# Substitutions in a nanobody against a Sel1 repeat protein

A helical glutamate lay at the centre of the modelled nanobody site on a bacterial Sel1 repeat family protein. All structures and binding outcomes here were computed predictions, never laboratory measurements.

Target sequence: MEKKGDENPMSQTLSHQQNLVKNFLKGINFSILLAVFSFSSASFANDFDEGLEAIHGTDYKKALKILVPLASKGHAPSQYNLGVMHEWGNGVPKDYVKAMKWYRLSAKGSHKDAQNNLGAMYSKGEGTEQNFINALKWFLISAENGSEAGIKNIDIIEKRMSQEQITKARKLAREWSKKHREKEL

Starting nanobody: QVQLVESGGGVVQPGRSLRLSCAASGFTFKLISQGWYRQAPGKQRELVARIQLYIGEINYADSVKGRFTISRDNSKNTMYLQMNSLKPEDTAVYYCAALVLDSSGNGRQHWGQGTQVTVSS

Predicted complex (target, then binder):
Amino acid sequence: MEKKGDENPMSQTLSHQQNLVKNFLKGINFSILLAVFSFSSASFANDFDEGLEAIHGTDYKKALKILVPLASKGHAPSQYNLGVMHEWGNGVPKDYVKAMKWYRLSAKGSHKDAQNNLGAMYSKGEGTEQNFINALKWFLISAENGSEAGIKNIDIIEKRMSQEQITKARKLAREWSKKHREKEL
Amino acid sequence: QVQLVESGGGVVQPGRSLRLSCAASGFTFKLISQGWYRQAPGKQRELVARIQLYIGEINYADSVKGRFTISRDNSKNTMYLQMNSLKPEDTAVYYCAALVLDSSGNGRQHWGQGTQVTVSS
């Protein structure tokens, strides 16, 4: 199964990251907090780019400091990258359960690579029991969002599934898409 | 290069029907989804109907559900929008759209030039 972000290890726990976010907010005096609050939504793109630069430079401590707050606010690309970091142990201990948690949040925000990687984790039983129906469901959703890897993984996984399982997976994908895409219409 | 060409727009009286066509060409093979969007003067472009090819679902905007039908003829590489029981509020420029896999493995949205539909009493 093809995965996006299949390269990376390093170490810190998710609970430590969550504490860093809390301590960051507590450490801001009132004037700085007001300024940060006033500009935080306008600066998401700049902060995310800095987080990506930190990942590319293998400065995972800096990457976590930037990406965890963004991911906590629902930023799907930051959630995806935290998923990759936990899957490979980059700046945090390797942890498939936490990786899958971040991929699910990112996938709910329509991130196609997170949707593909979530499907791959279901197919391999990483962080969850192996489930080909859920794997195909997420590959279909990922493919619909324009993922080449999702398209290729549909072909691979269907060869290992019964027609009844394929029909059920397609039904689940349609139900998920209808529920989550109604806000886009 | 991808080209989408709409046809079938025009002026009609309320309660009548129109059928829009969208002929697609110039993409190599990986069509992901197709749809119709519309934009009335002074308003944002909105989705009217969409076919999701991998999931196999058809979606309609609430304002057109039950009146409009989207379909495809794969042999002609053409998409249609059958618009029945037209109302003055359906007056807009209608755009064909397609999500197509590019050579980098990413989906890219493509648009037609638009066709005017005017429903006047």

Numbering ran sequentially along each chain, without an antibody scheme. The glutamate, target E144, met binder I32 from CDR1 and Q52, Y54 and I55 from CDR2. Nearby, binder G105 and G107 in CDR3 formed backbone hydrogen bonds with target E148 and G146, respectively. Each design was made from the best so far, called the baseline.

## CDR2 and the surface around target E144

Relative to the starting baseline, Q52N/Y54V made the nanobody a poorer predicted binder. Binder Q52 had rested against target E144, and Y54 against target A143 and I151, but the variant could not be placed reliably. Both side chains became shorter and may no longer have reached that surface.

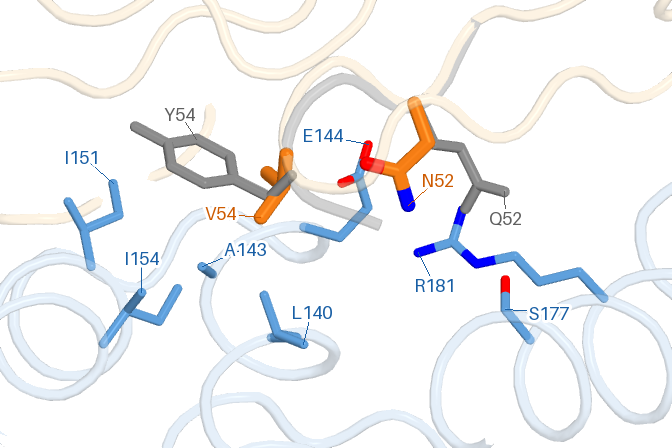
Y54V and Q52N overlaid on the earlier pose near target A143, E144 and I151, with old side chains gray, new ones orange and target residues blue. Dashes in these pictures mark polar contacts in a single prediction; only those that persist from model to model count as bonds in the text.

The Q34M/G56E/L99F design's predicted grip was tighter than before. Binder G56 had only grazed target R174, whereas E56 lay against target R170 and formed a salt bridge with it. Binder F99 reached target N145 and G146, where leucine had merely brushed E144, and position 34 made no lasting contact in either form. Binder Y54 also gained packing against target E144. These gains apparently outweighed losing the CDR3 backbone bonds and binder I32's contact with target G146. All three substitutions entered the baseline.

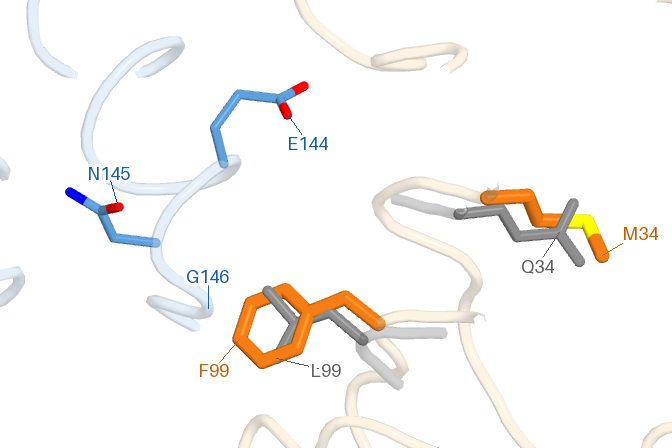
L99F and Q34M, shown with target E144, N145 and G146.

The modelled interaction with the I55L/E56G design suffered greatly, and no dependable binding geometry emerged. Binder I55 had nestled against target E144 and R174, with backbone hydrogen bonds to both. Leucine moved the side-chain branch, while glycine removed the charge paired with target R170 and probably loosened the loop. Either could have contributed.

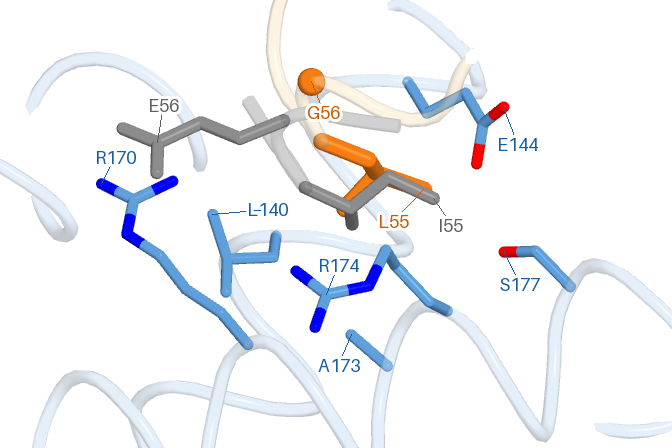
I55L and E56G beside target E144, R170 and R174.

K30R/Y54F could be called neutral for predicted binding, and was not carried forward. Binder R30 touched target I151 as lysine had. Binder F54 kept tyrosine's packing against target A143, E144, I151 and I154, along with the backbone hydrogen bonds to target E144 and R170. This suggested that the largely nonpolar patch had little need of the hydroxyl.

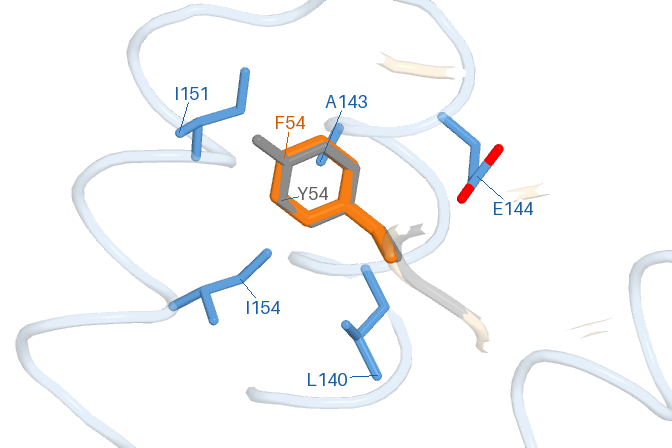
Y54F among target A143, E144, I151 and I154.

## CDR2 and its neighbouring loops

Compared with the baseline, I32L/I55V/E56S gave a much poorer predicted binder, with no trustworthy placement. Binder I32 and I55 had both leaned on target E144, and the substitutions reshaped one and shortened the other. Serine, short and uncharged, could not replace the salt bridge to target R170. The individual costs could not be separated.

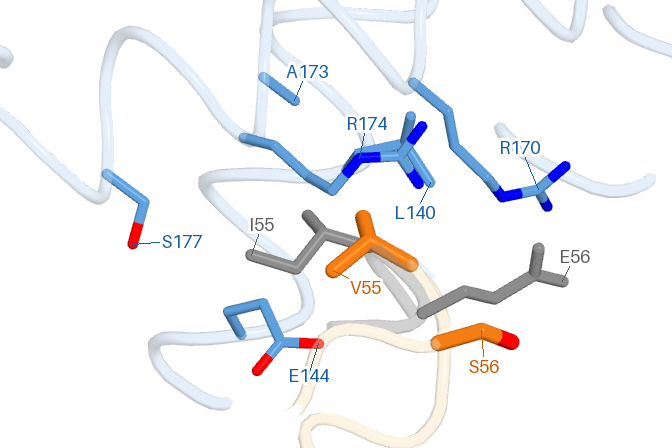
I55V and E56S overlaid on the earlier pose near target E144, R170 and R174.

The R50V/Y54F design's computed grip was far looser, and its position on the target was uncertain. Binder R50 had sat close to target R181, so removing a like charge might have been expected to help. Because Y54F had preserved the ring's contacts alongside K30R, suspicion fell on R50V, although the contacts did not explain the loss.

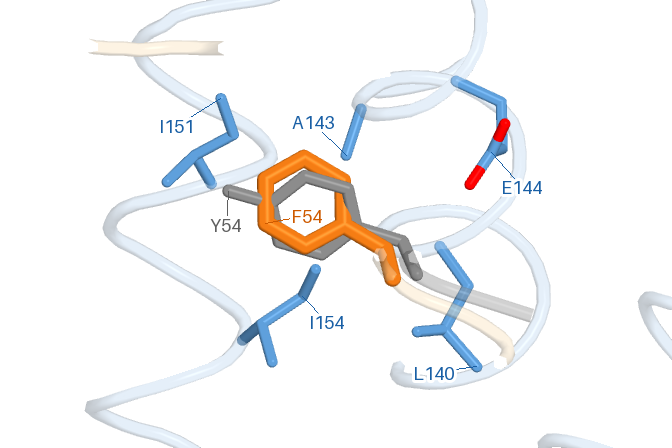
Y54F overlaid on the earlier pose beside target A143, E144, I151 and I154.

With L53N/I55M/L101H, the predicted interaction suffered severely. Binder L53 had only skimmed target E144, but I55 had fitted against target E144 and R174, and L101 against target E148. No convincing complex remained. Replacing two leucines with polar residues, and a rigid isoleucine with flexible methionine, may have disturbed packing in both CDR2 and CDR3.

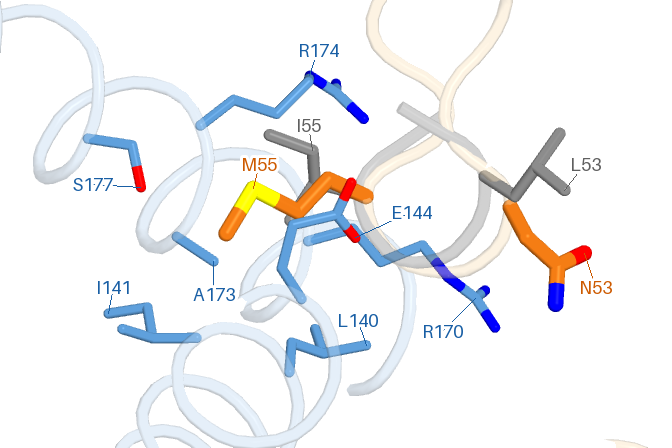
I55M and L53N near target E144, R170 and R174.

Y54F/F99L counted as a winner for predicted binding and became the baseline. Binder F54 retained the contacts of tyrosine. The return to L99 gave up packing against target N145 and G146, but binder I32 regained target G146, L101 regained target I151, and G105 recovered its backbone bond to target E148. The smaller residue may have let these loops settle differently, though neither substitution was tested alone.

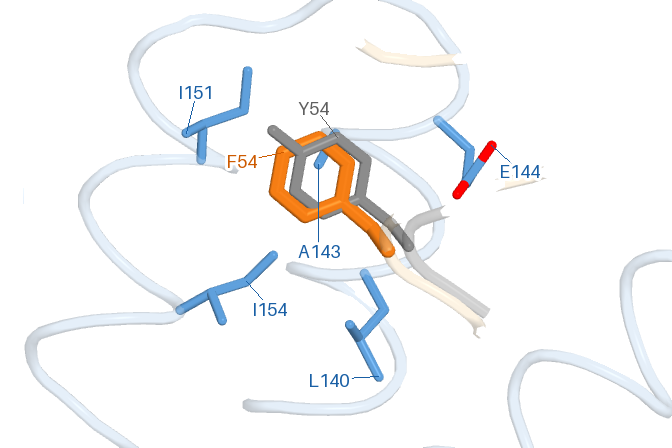
Y54F with target L140, A143, E144, I151 and I154.

## CDR1, CDR3 and the target loop at G146

Relative to this baseline, I32R/L99G made a far poorer predicted binder that lacked a well-defined bound position. Binder I32 had contacted target E144, G146 and I151, while L99 had lightly touched target E144. Despite the nearby glutamates, a long, charged arginine may have fitted this compact space badly, and glycine may have left CDR3 less supported.

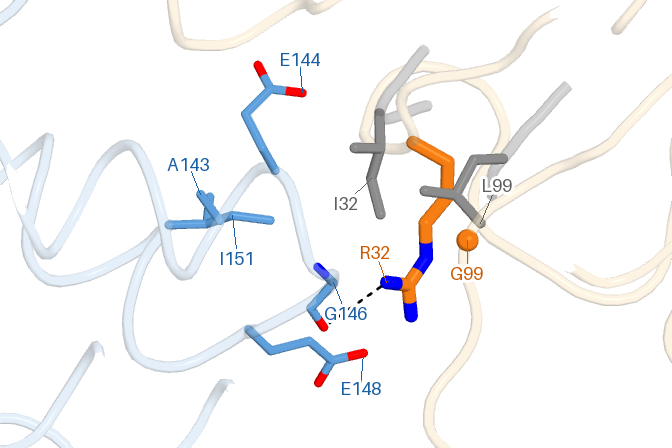
I32R and L99G near target E144, G146 and I151.

The modelled grip of L53I/L99M/G105D was looser than the baseline's. Binder positions 53 and 99 still only brushed target E144, but D105 lost glycine's backbone bond to target E148. Binder I32 and G107 also lost their contacts with target G146, and N106 its packing against target K112. Aspartate may have restricted the loop or been repelled by target E148.

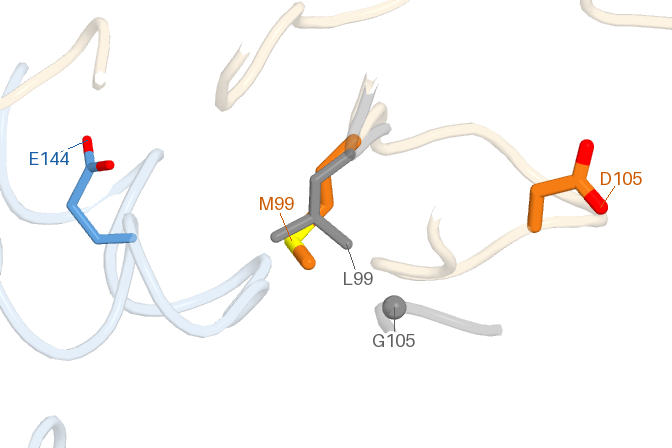
G105D and L99M with target E144, the old binder overlaid on the new pose.

## The helical face around target R174

The computed interaction with I55Y/E57W suffered heavily, leaving no credible bound arrangement. Binder I55 and E57 had both lain against target R174. Two bulky aromatic side chains probably crowded that helix, and tryptophan also removed a negative charge from an arginine-rich neighbourhood.

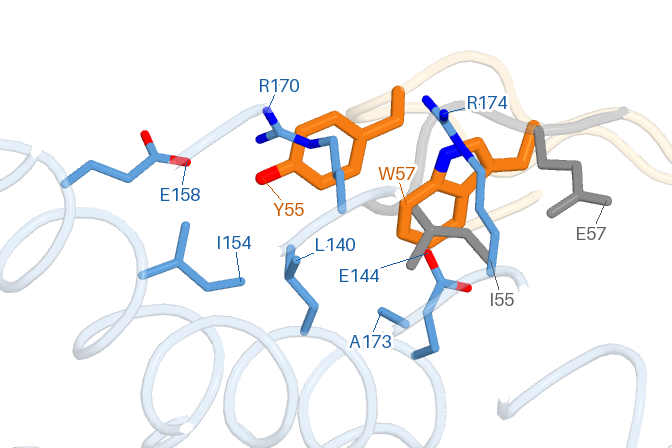
I55Y and E57W overlaid on the earlier pose near target E144, R170 and R174.

I32F/I55V was a loser for predicted binding by a wide margin, and its placement was unreliable. Phenylalanine may have been too large for binder I32's place beside target E144, G146 and I151, while valine offered less surface to target E144 and R174. Unlike the earlier design containing I55V, this one kept binder E56, which was evidently not enough.

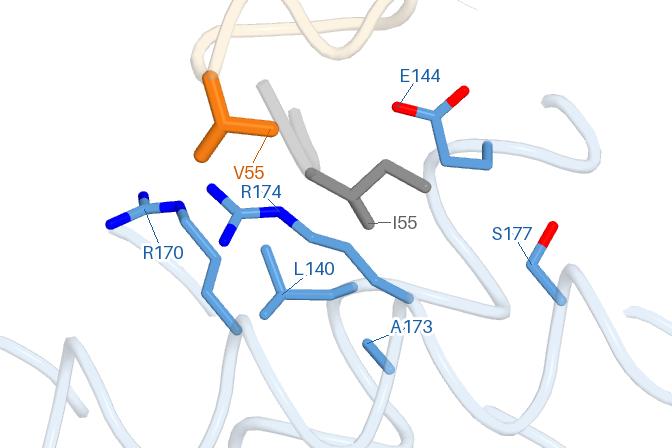
I55V overlaid on the earlier pose beside target L140, E144, A173 and R174.

## CDR3 and the CDR2 flank

Against the baseline, N59V/G105V produced a poorer predicted binder. Binder V59 still touched target R181 but could not supply asparagine's hydrogen bond, and V105 lost the backbone bond to target E148. Binder E57 gained a salt bridge to target R181, yet Q52 lost its packing against target E144 and N106 its hydrogen bond to target K112. Since neutral valine and charged aspartate had lost the same bond at position 105, backbone restriction seemed a likelier shared cause than charge.

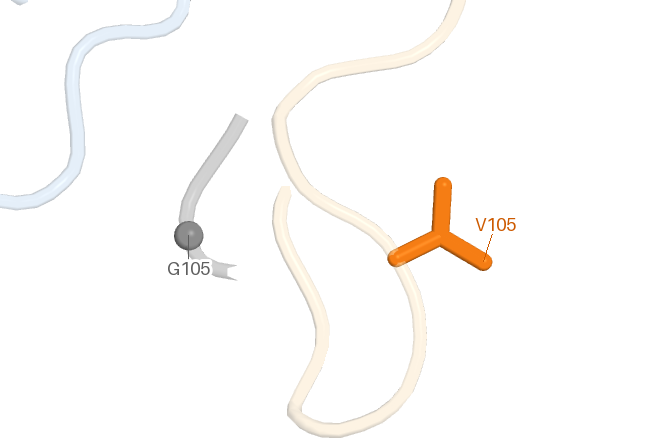
G105V, with the old binder overlaid on the new pose and no target residue close enough to draw.

The L99F/G107A design's predicted grip was tighter, and both substitutions were kept. Binder F99 again covered target N145 and G146, while A107 exchanged glycine's backbone bond to target G146 for packing against it. Binder I32 lost contact with target G146, and backbone bonds from binder E56 to target R174 and binder G105 to target E148 disappeared. An earlier design had improved while removing F99, so the ring's value may have depended on neighbours such as A107.

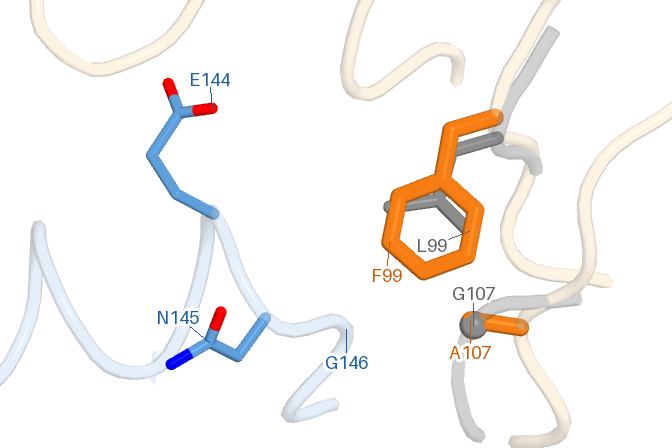
L99F and G107A beside target E144, N145 and G146.

The predicted interaction with F54D/N59E/F99R suffered greatly, and the complex could not be modelled with confidence. Binder F54 had covered the patch around target I151, F99 had met target N145 and G146, and N59 had hydrogen-bonded to target R181. Glutamate might have suited that arginine, but exchanging both rings for charged groups probably sacrificed packing and made burial costly.

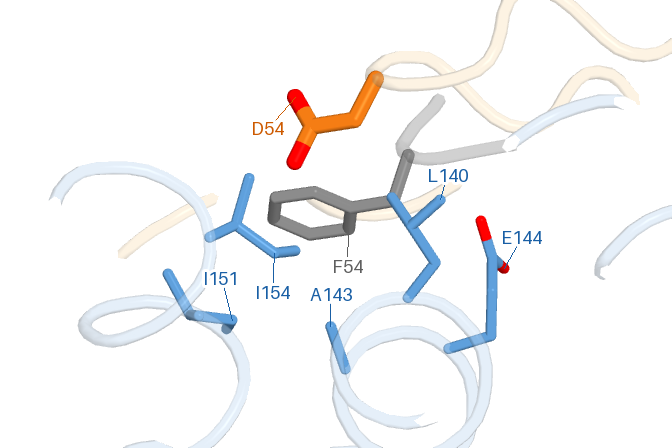
F54D overlaid on the earlier pose among target A143, E144, I151 and I154.

## The whole interface

The best design carried Q34M/Y54F/G56E/L99F/G107A. It was predicted to bind far better than the start, through a confidently modelled interface.

Final nanobody: QVQLVESGGGVVQPGRSLRLSCAASGFTFKLISMGWYRQAPGKQRELVARIQLFIEEINYADSVKGRFTISRDNSKNTMYLQMNSLKPEDTAVYYCAAFVLDSSGNARQHWGQGTQVTVSS

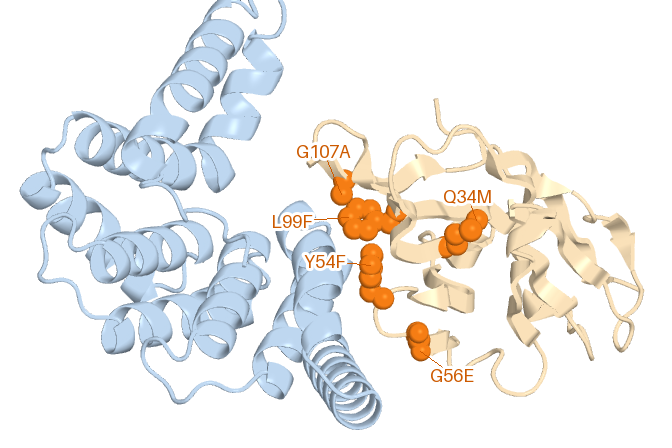
The final complex, with the target pale blue, the binder pale orange and side chains that differ from the start as orange spheres.

The predictions favored an interface carried by the binder's CDR2: an aromatic ring at 54 against target A143, E144, I151 and I154, isoleucine at 55 against target E144 and R174, and glutamate at 56 beside target R170. Binder I32 and Q52 flanked target E144, while E57 and N59 offered polar partners to target R174 and R181. In CDR3, the preferred combination placed F99 and a small A107 against target G146, with L101 against target E148 and glycine retained at 105.

The predictions disfavored designs that reshaped binder I32 or I55, removed the ring at 54, added a side chain at 105, or replaced R50, E56 or N59. Because every design changed several residues, these preferences applied most securely to the combinations tested.